# A minibinder for the sheet face of a bacterial kinase

How does a small protein hold on to a surface where greasy side chains lie among charged and polar ones? Covering the first kind releases water favorably, while covering the second is costly unless new partners replace that water. This is the problem posed by a patch of strands and loops on 4-diphosphocytidyl-2-C-methyl-D-erythritol kinase from Bacteroidota.

Target sequence: MIVFPNAKINLGLQVKAKRPDGFHDLETVFFPINCTDMLEAVRAEEFAFTTSGLPIDAASEHNLCIKAWNILAKDFSLSPVKMHLHKQIPMGAGLGGGSSDGAFTLLLINKLFKLELSEELLINYALQLGSDCPFFIQNKPVFATGRGEIMEPVEIPSMKGKKILLVNPALHISTREAFDQLELKGGSSDLRVVVKEPVERWRDGGMEGWRDGEMEGWRDGGMENDFEAGAIARFPEIAQIREELYKQGALYAAMTGTGSTVFGIFNEVPAGWEKHFPTHYRCMATTMA

Starting minibinder, 93 residues: MRKATVVEFDEENGVITVAVAFELDSGQQVRAGLQLLPDGDVNSAFREDSEDPQDYSVIPAENVTMERLGENRFRVKFEVEGEPFEIEAEVED

Predicted structure:
């Protein structure tokens, strides 16, 4: 049985107050994109897991596919499988590839063994894998709160028919480093409101304020990723990619997750756009999943 | 052109997922995983055909397109090293 674990991007990412448990509350819009891996599993006499494509850390104890298998196999006393993961989504790139692979393993095993698990049960299993994994069970645009696991469906009509360009500069930013570099400015745009506007307005969001007998909105700021400023301070390449995407005609461009991938939203894919980036960057054109 | 065997088929929420097996003119046996999205976009991965997924040898296919011709019939076009190929696949009931 074969499945295609897809990536995500973040349409805004706001780091909120620190919780008593030491984690931060987040607010973001998760948006599924059609950049995928391929995961295949067959019933077998012994368990085995193999990989191809982009390199991953193959350490079995840290692999979310193996963890997802082990959780379901234990709870349902499943017979073994042979499982193969073909990686096409860059690891550690703010795209959620590893979390998607784990969540799709739950979906694949549920189907392969005809377990008929409810969406609610699958979300509960996905939460054991990681806070981002529940999103990929629903795999629809959501406003997410908490650590990313509290999800509210959102409609984003201005994304219909849009193209998404991804540029990965192959720069590593750990989650710890991302939080250490974080500066909270108190910005509080409601992402559920911002995403309903035309994409070209996401940079500047809000209403004009009062001026000389005219209604002039107040500017709360647009759609921002709170991790982006700290990442740019360390890796100026991230800002250079964002500015180049705007030069190519992006309606909106930002870093996704904790980075280092930068995305741009376009009406159409510009001819030869990849040529404007160093050849060691990973450039991909995609759409909403 | 070539007839391919459909080894797996699933359709859910307008997304079609198939695994197909076929032979190239060279005699090379190929297995392709294909996903056709509602907007017509395609995800794919091509490998040498084996019943053991651990015996995985990637075939670099490019410009992959997939079209539903009928209820159980599909056309797939792709390129390997710039050479064009076309296959037809039919789901056996």
């Amino acid at each position: 049985m074969i499945v295609f674990p897809n990536a995500k991007i973040n349409l805004g990412l706001q780091v909120k107050a620190k919780r008593p448990d030491g984690f931060h509350d987040l607010e973001t819009v998760f948006f599924p994109i059609n950049c995928t891996d391929m995961l295949e599993a067959v019933r077998a006499e012994e368990f085995a897991f193999t990989t191809s494509g982009l390199p991953i850390d193959a350490a079995s104890e840290h692999n979310l596919c193996i963890k997802a298998w082990n959780i379901l196999a234990k709870d349902f006393s499943l017979s073994p499988v042979k499982m193969h993961l073909h990686k096409q989504i860059p690891m550690g790139a703010g795209l959620g590839g590893g979390s998607s692979d784990g969540a799709f393993t739950l979906l694949l095993i549920n189907k392969l063994f005809k377990l008929e698990l409810s969406e609610e049960l699958l979300i509960n299993y996905a939460l054991q894998l990681g806070s981002d994994c529940p999103f990929f069970i629903q795999n629809k645009p959501v406003f997410a709160t908490g650590r990313g696991e509290i999800m509210e469906p959102v409609e984003i009509p201005s994304m219909k028919g849009k193209k998404i360009l991804l540029v990965n500069p192959a720069l590593h930013i750990s989650t710890r480093e991302a939080f250490d570099q974080l500066e909270l400015k108190g910005g509080s745009s409601d992402l559920r409101v911002v995403v309903k506007e035309p994409v070209e307005r996401w940079r500047d969001g809000g209403m004009e304020g009062w001026r000389d007998g005219e209604m002039e909105g107040w500017r709360d700021g647009g759609m921002e990723n709170d991790f982006e400023a700290g990442a740019i301070a360390r890796f100026p390449e991230i800002a250079q990619i964002r500015e180049e995407l705007y030069k190519q005609g992006a309606l909106y461009a930002a870093m996704t997750g904790t980075g280092s991938t930068v995305f741009g939203i376009f009406n159409e894919v510009p001819a030869g756009w990849e040529k404007h980036f160093p050849t060691h960057y990973r450039c991909m054109a995609t759409t909403m999943a | 052109m070539r007839k391919a065997t459909v080894v797996e088929f699933d359709e859910e929420n307008g997304v079609i997922t198939v695994a197909v097996a076929f032979e190239l003119d060279s005699g090379q046996q190929v297995r392709a995983g294909l996903q056709l999205l509602p907007d017509g976009d395609v995800n794919s991965a091509f490998r040498e055909d084996s019943e053991d997924p651990q015996d995985y040898s990637v075939i670099p296919a490019e410009n992959v397109t997939m079209e539903r011709l009928g209820e159980n019939r599909f056309r797939v076009k792709f390129e390997v090293e710039g050479e064009p190929f076309e296959i037809e696949a039919e789901v056996e009931d």

All structures and binding effects described here come from computation, not measurement. Each design is made from the running best, initially the starting sequence, and compared with it. Residues belong to the binder unless identified as the target's.

## The strands facing target F4 and its surroundings

Q: Is predicted binding increased, decreased or unchanged by L34->W?

A: Greatly decreased. In strand 3, leucine and tryptophan alike only graze target F4, but the binder shifts its position. E8 loses a hydrogen bond to the backbone of target M1 and Y56 leaves target S52, while V58 meets target M38. The larger ring may be hard to accommodate.

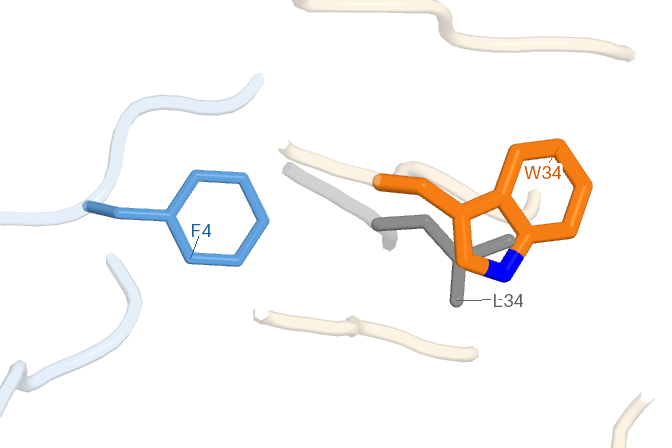
L34->W is shown beside target F4, with the old side chain gray, the new one orange and the target blue. Throughout, dashed lines are the polar contacts of just the one model drawn; a bond that most other predictions lack is treated as absent in the text.

Q: Would the D10->Y + Q35->W + D41->T + S44->L design be expected to lose grip on the target?

A: Yes, its predicted grip loosens sharply. Beforehand, D10 forms a salt bridge with target K111, Q35 rests on target F4, and D41 and S44 make only glancing contact. The variant cannot be placed reliably, so lost charge and added bulk are only possible explanations.

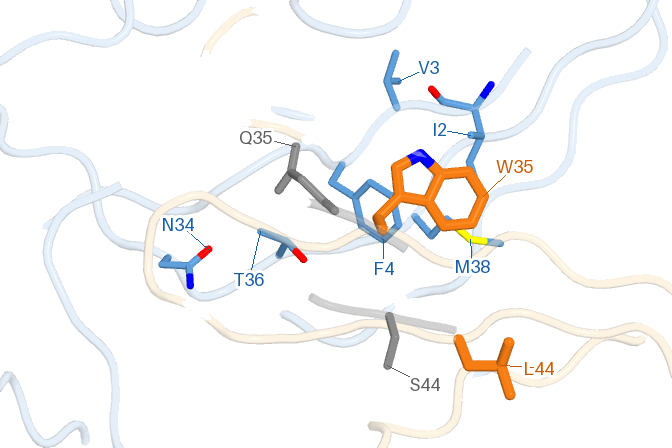
Q35->W + S44->L is overlaid on the earlier pose, near target I2, F4, N34, T36 and M38.

Q: Does Q35->M make this a better binder in the model?

A: No, a worse one. Methionine lies against target F4 as glutamine does, while Y56 loses contact with target S52. The contacts do not clearly explain the decline.

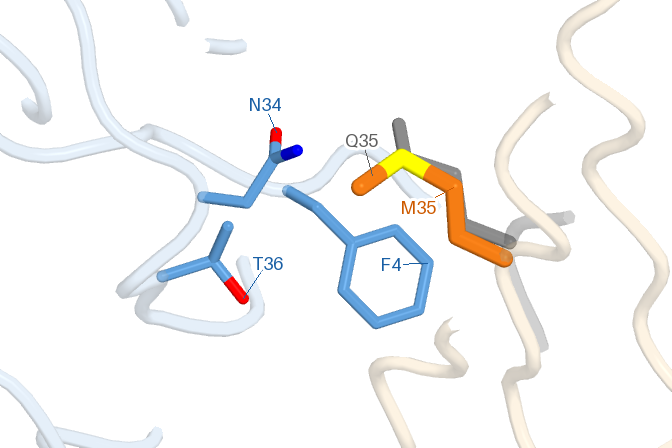
Q35->M is shown with target F4, N34 and T36.

Q: How would you classify the predicted effect of E8->R + A19->I + L37->M + N43->R on binding?

A: A large decrease. R8 lacks glutamate's hydrogen bonds to the backbone of target M1 and I2, and M37 gives up leucine's contact with target N34. I19 does reach target I2, and R43 preserves asparagine's contacts, so the losses at 8 and 37 are plausible causes, though neither is isolated.

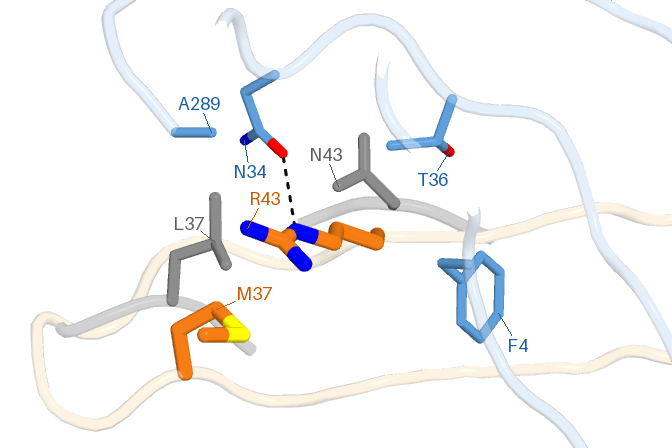
N43->R + L37->M is shown with target F4, N34, T36 and A289.

Q: If E12->V + L34->F were made, would the modelled grip loosen?

A: Yes, it would. Valine cannot keep the salt bridge from E12 to target K111, although D10 settles closer to that lysine. F34 still only skims target F4, and N43 slips off target T36. Either change could be responsible, and the starting design remains the running best.

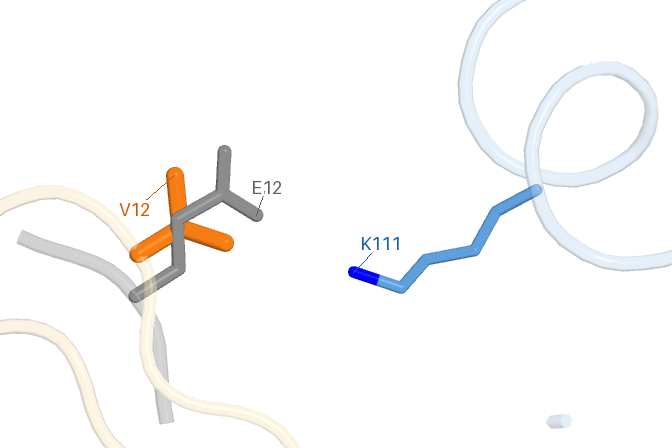
E12->V is shown beside target K111.

## Around target I2, M38 and E40

Q: Is G33->N predicted to make a better binder?

A: Yes, it is. Glycine, with no side chain, hardly reaches the target from strand 3. Asparagine fits against target I2 and M38, probably filling a gap. In the binder's loop, P53 gains contact with target E40, and Q54 meets target K82 and hydrogen-bonds to the backbone of target A48. N33 is carried forward.

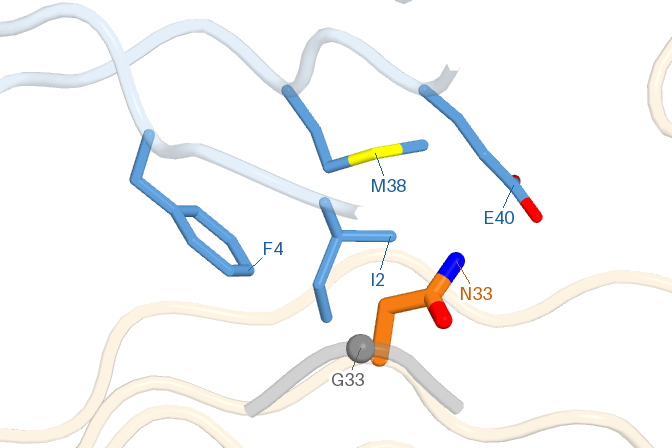
G33->N is shown with target I2, F4, M38 and E40.

Q: Does E8->V increase computed binding, decrease it or leave it unchanged?

A: It decreases it greatly. Glutamate in strand 1 touches target M1 and hydrogen-bonds to the backbone of target M1 and I2. Valine makes no lasting contact, probably because it is short and has no polar tip. T17, N33 and L37 also lose contacts.

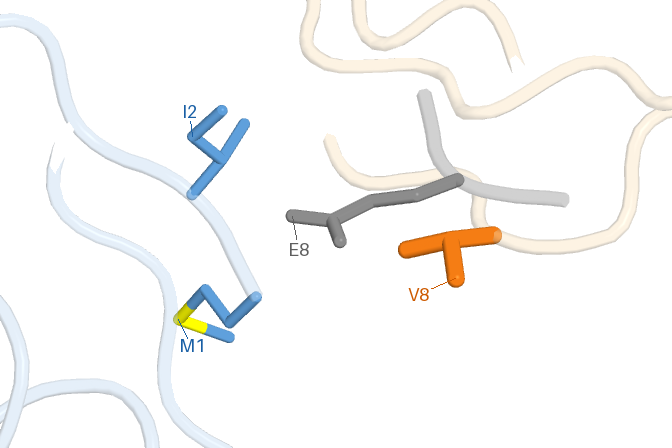
E8->V is shown with target M1 and I2.

Q: Would E8->Y + P53->Y be expected to cost the binder grip?

A: No, its predicted grip tightens. Y8 trades glutamate's hydrogen bonds for packing against target M1 and I2. Where proline touches target E40 and V42, Y53 hydrogen-bonds to target E40 and spreads over target K82, M83 and H84. N33 and Y56 also gain hydrogen bonds to target E40, while Q54 leaves target A48 and T50. Neither tyrosine can be credited alone, and both join the running best.

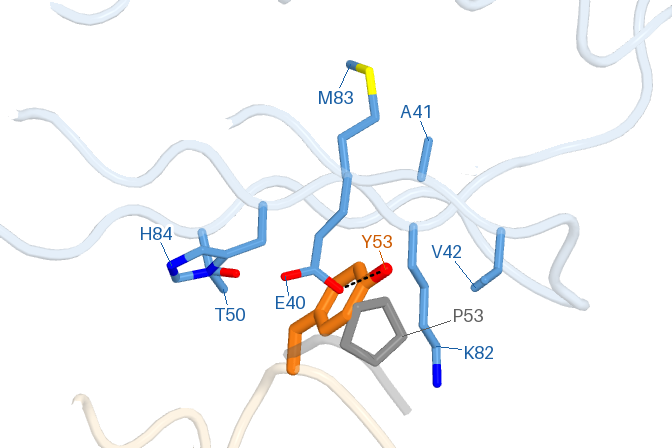
P53->Y is shown with target E40, V42, K82, M83 and H84.

## Strands 2 to 4, from target F4 to target H86

Q: Does T17->V + L37->Q + D41->Y + A45->Y improve predicted binding?

A: No, it is about the same. V17 keeps threonine's contacts and Q37 adds a hydrogen bond to target N34. Y41 reaches target N34, C35, A285 and T286, while Y45 adds a hydrogen bond to target H84. However, N33 and Y53 lose their hydrogen bonds to target E40, so gains and losses may cancel. None of these changes is kept.

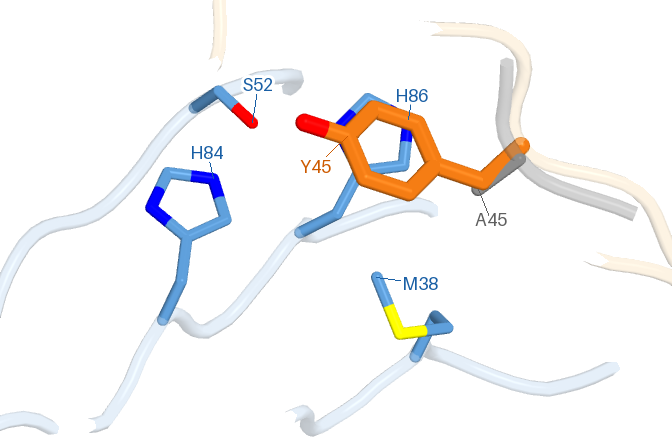
A45->Y is shown with target M38, S52, H84 and H86.

Q: With T17->L + A45->F, is modelled binding increased, decreased or unchanged?

A: Decreased. L17 retains target F4 but loses target I2. F45 adds target H84 to alanine's partners, target M38 and H86. As in the design with Y45, N33 parts from target M38 and E40, suggesting that a ring at 45 disturbs its neighbors.

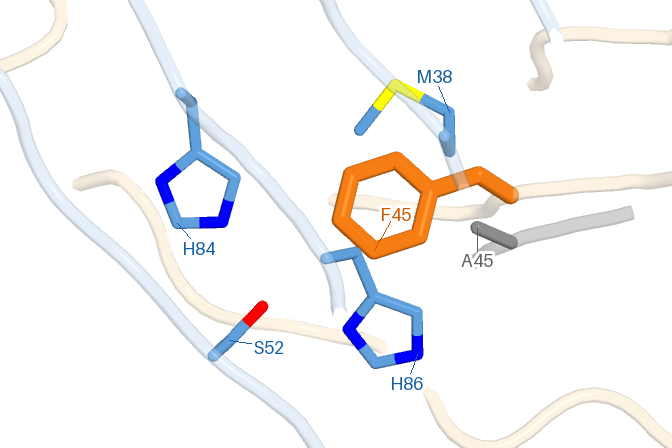
A45->F is shown with target M38, S52, H84 and H86.

## The binder loop from 52 to 58

Q: If Q54->T were made, would the binder lose grip in the model?

A: Yes, a great deal. Neither glutamine nor threonine holds a steady target contact in this loop, which now carries Y53. Farther away, T17 leaves target I2 and F4, and L37 leaves target N34. The local contacts do not explain so large an effect.

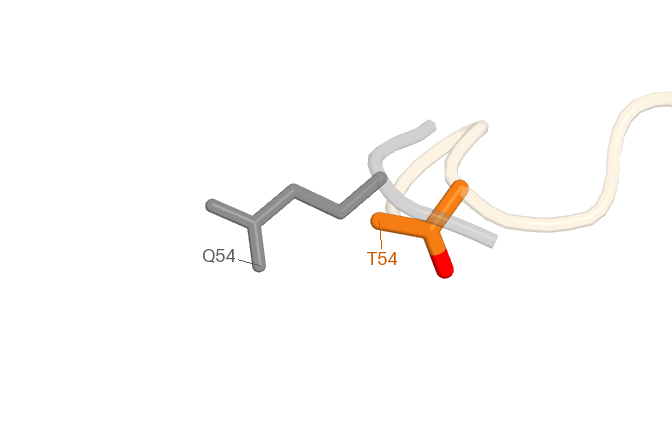
Q54->T is shown with no target residue near enough to draw.

Q: Does A19->M + Y53->T give a better predicted binder?

A: No, a worse one. M19 reaches target I2 and E40, but T53 touches only target E40 and V42, giving up tyrosine's spread over target K82, M83 and H84. Positions 33, 53 and 56 all lose their hydrogen bonds to target E40, which may leave that carboxylate short of partners.

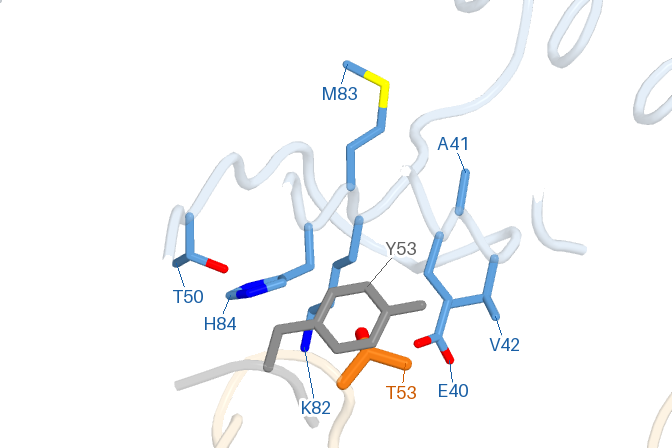
Y53->T is shown with target E40, V42, K82, M83 and H84.

Q: How would you classify the computed effect of Q35->M + L37->N + Y53->Q + Y56->L on binding?

A: A large decrease. M35 stays against target F4, but N37 only brushes target N34. Q53 has no stable partner, and L56 scarcely reaches target S52 and H84, where tyrosine rests. Both tyrosines' hydrogen bonds to target E40 vanish. New contacts, including a salt bridge from R31 to target E40, apparently cannot compensate.

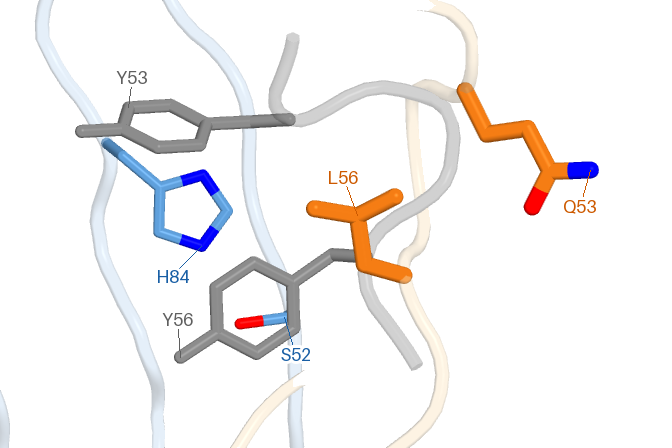
Y53->Q + Y56->L is shown near target S52 and H84, with the old binder overlaid on the new pose.

Q: Would D52->G + V58->T loosen the predicted grip?

A: Yes, it would. Position 52 stays at the fringe of target K82 and position 58 still meets target H86, but Y53 loses target M83 and Y56 loses its hydrogen bond to target E40. Glycine may slacken the loop, or threonine may suit its spot less well than valine.

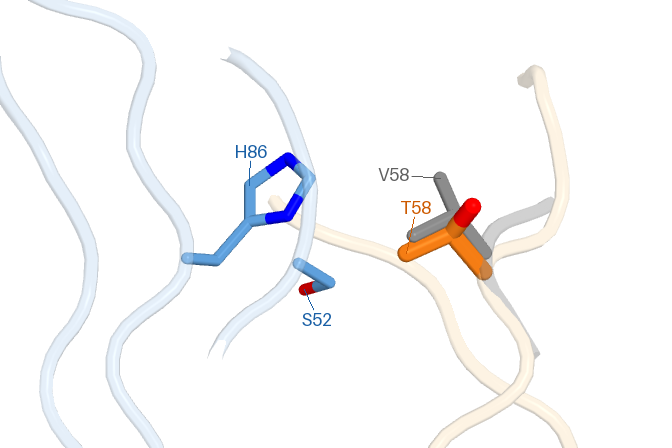
V58->T is shown with target S52 and H86.

Q: Does V18->L + Y53->P + Q54->T + F85->Y make a better binder in the model?

A: Yes, it does. P53 returns to target E40 and V42, and position 54, previously unengaged, now nestles against target A48, T50, K82 and M83. Y56 exchanges its hydrogen bond to target E40 for contact with target M38 and H86. Positions 18 and 85 have little or no contact before or after.

Since Q54->T alone fares badly beside Y53, proline may free space or shape the loop for threonine, although contributions from L18 and Y85 cannot be excluded. All four changes enter the running best.

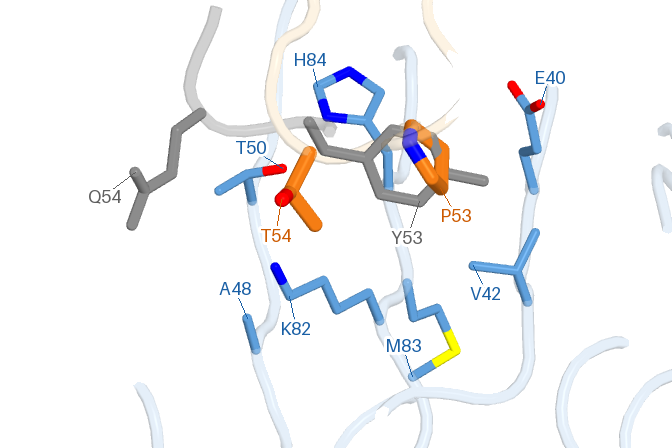
Y53->P + Q54->T is shown with target E40, V42, A48, T50, K82 and M83.

## Strand positions near target I2

Q: Is predicted binding increased, decreased or unchanged by N33->I?

A: Essentially unchanged. Isoleucine keeps contact with target I2 and M38 and adds target F4, but cannot hydrogen-bond to target E40. Extra nonpolar contact seems to balance the lost bond, and N33 stays.

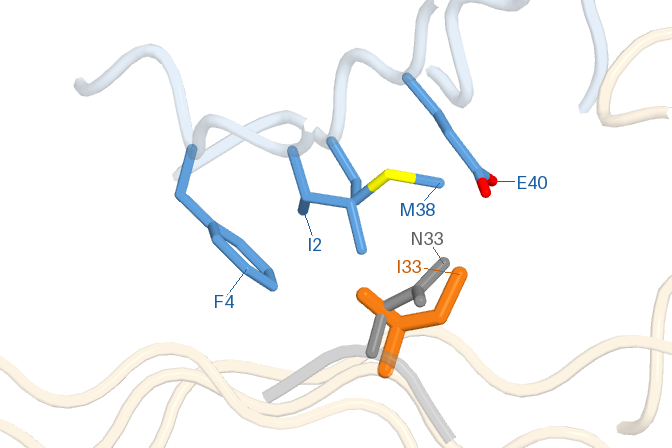
N33->I is shown with target I2, F4, M38 and E40.

Q: Would the L18->S design be expected to lose grip?

A: No, its predicted grip stays about the same. Both residues sit at the margin of target I2, so this strand 2 side chain probably contributes little to the interface. L18 is retained.

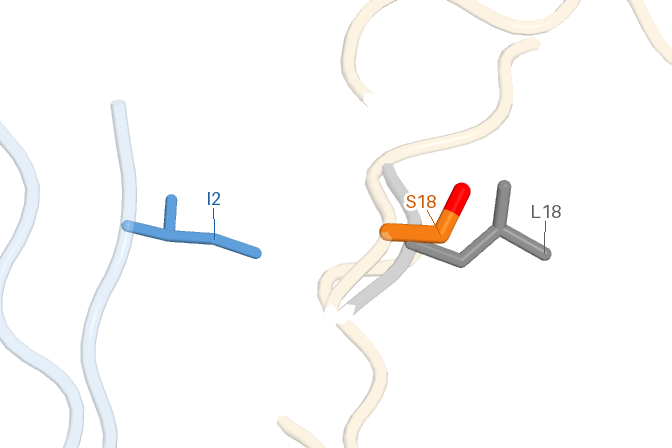
L18->S is shown beside target I2.

## The whole interface

The best design overall differs from the start by E8->Y + V18->L + G33->N + Q54->T + F85->Y. It is predicted to bind far better than the start, with a confidently modelled interface.

Final sequence: MRKATVVYFDEENGVITLAVAFELDSGQQVRANLQLLPDGDVNSAFREDSEDPTDYSVIPAENVTMERLGENRFRVKFEVEGEPYEIEAEVED

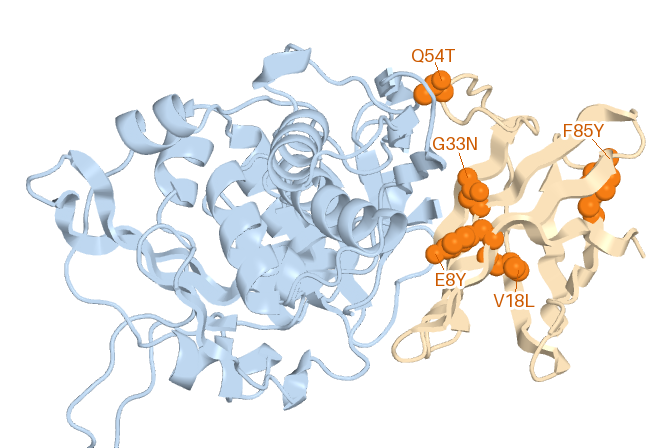
The final complex is shown with the target pale blue, the binder pale orange and the side chains that differ from the start as orange spheres.

Along the binder's strands, the predictions favor side chains that reach the target's nonpolar patch. Position 8 needs to engage target M1 and I2, through either glutamate's hydrogen bonds or tyrosine's ring. Position 33 does better with asparagine or isoleucine against target I2 and M38 than with glycine. Q35 and N43 cover target F4, L37 meets target N34, and a small A45 suffices against target M38 and H86.

Around that patch, the favored design pairs opposite charges: D10 and E12 with target K111, R47 with target E40, and D52 with target K82. Its loop combines P53 with T54, lays aromatic Y56 across target M38, S52, H84 and H86, and sets nonpolar V58 against target H86.

The predictions argue against valine at 8, tryptophan at 34, methionine at 35, and threonine at 54 beside Y53. Less certainly, because these changes come in groups, they discourage removing the acids that face target K111 or the ring at 56. Added bulk brings no predicted benefit in the designs where it comes with the loss of N33's contacts to target M38 and E40.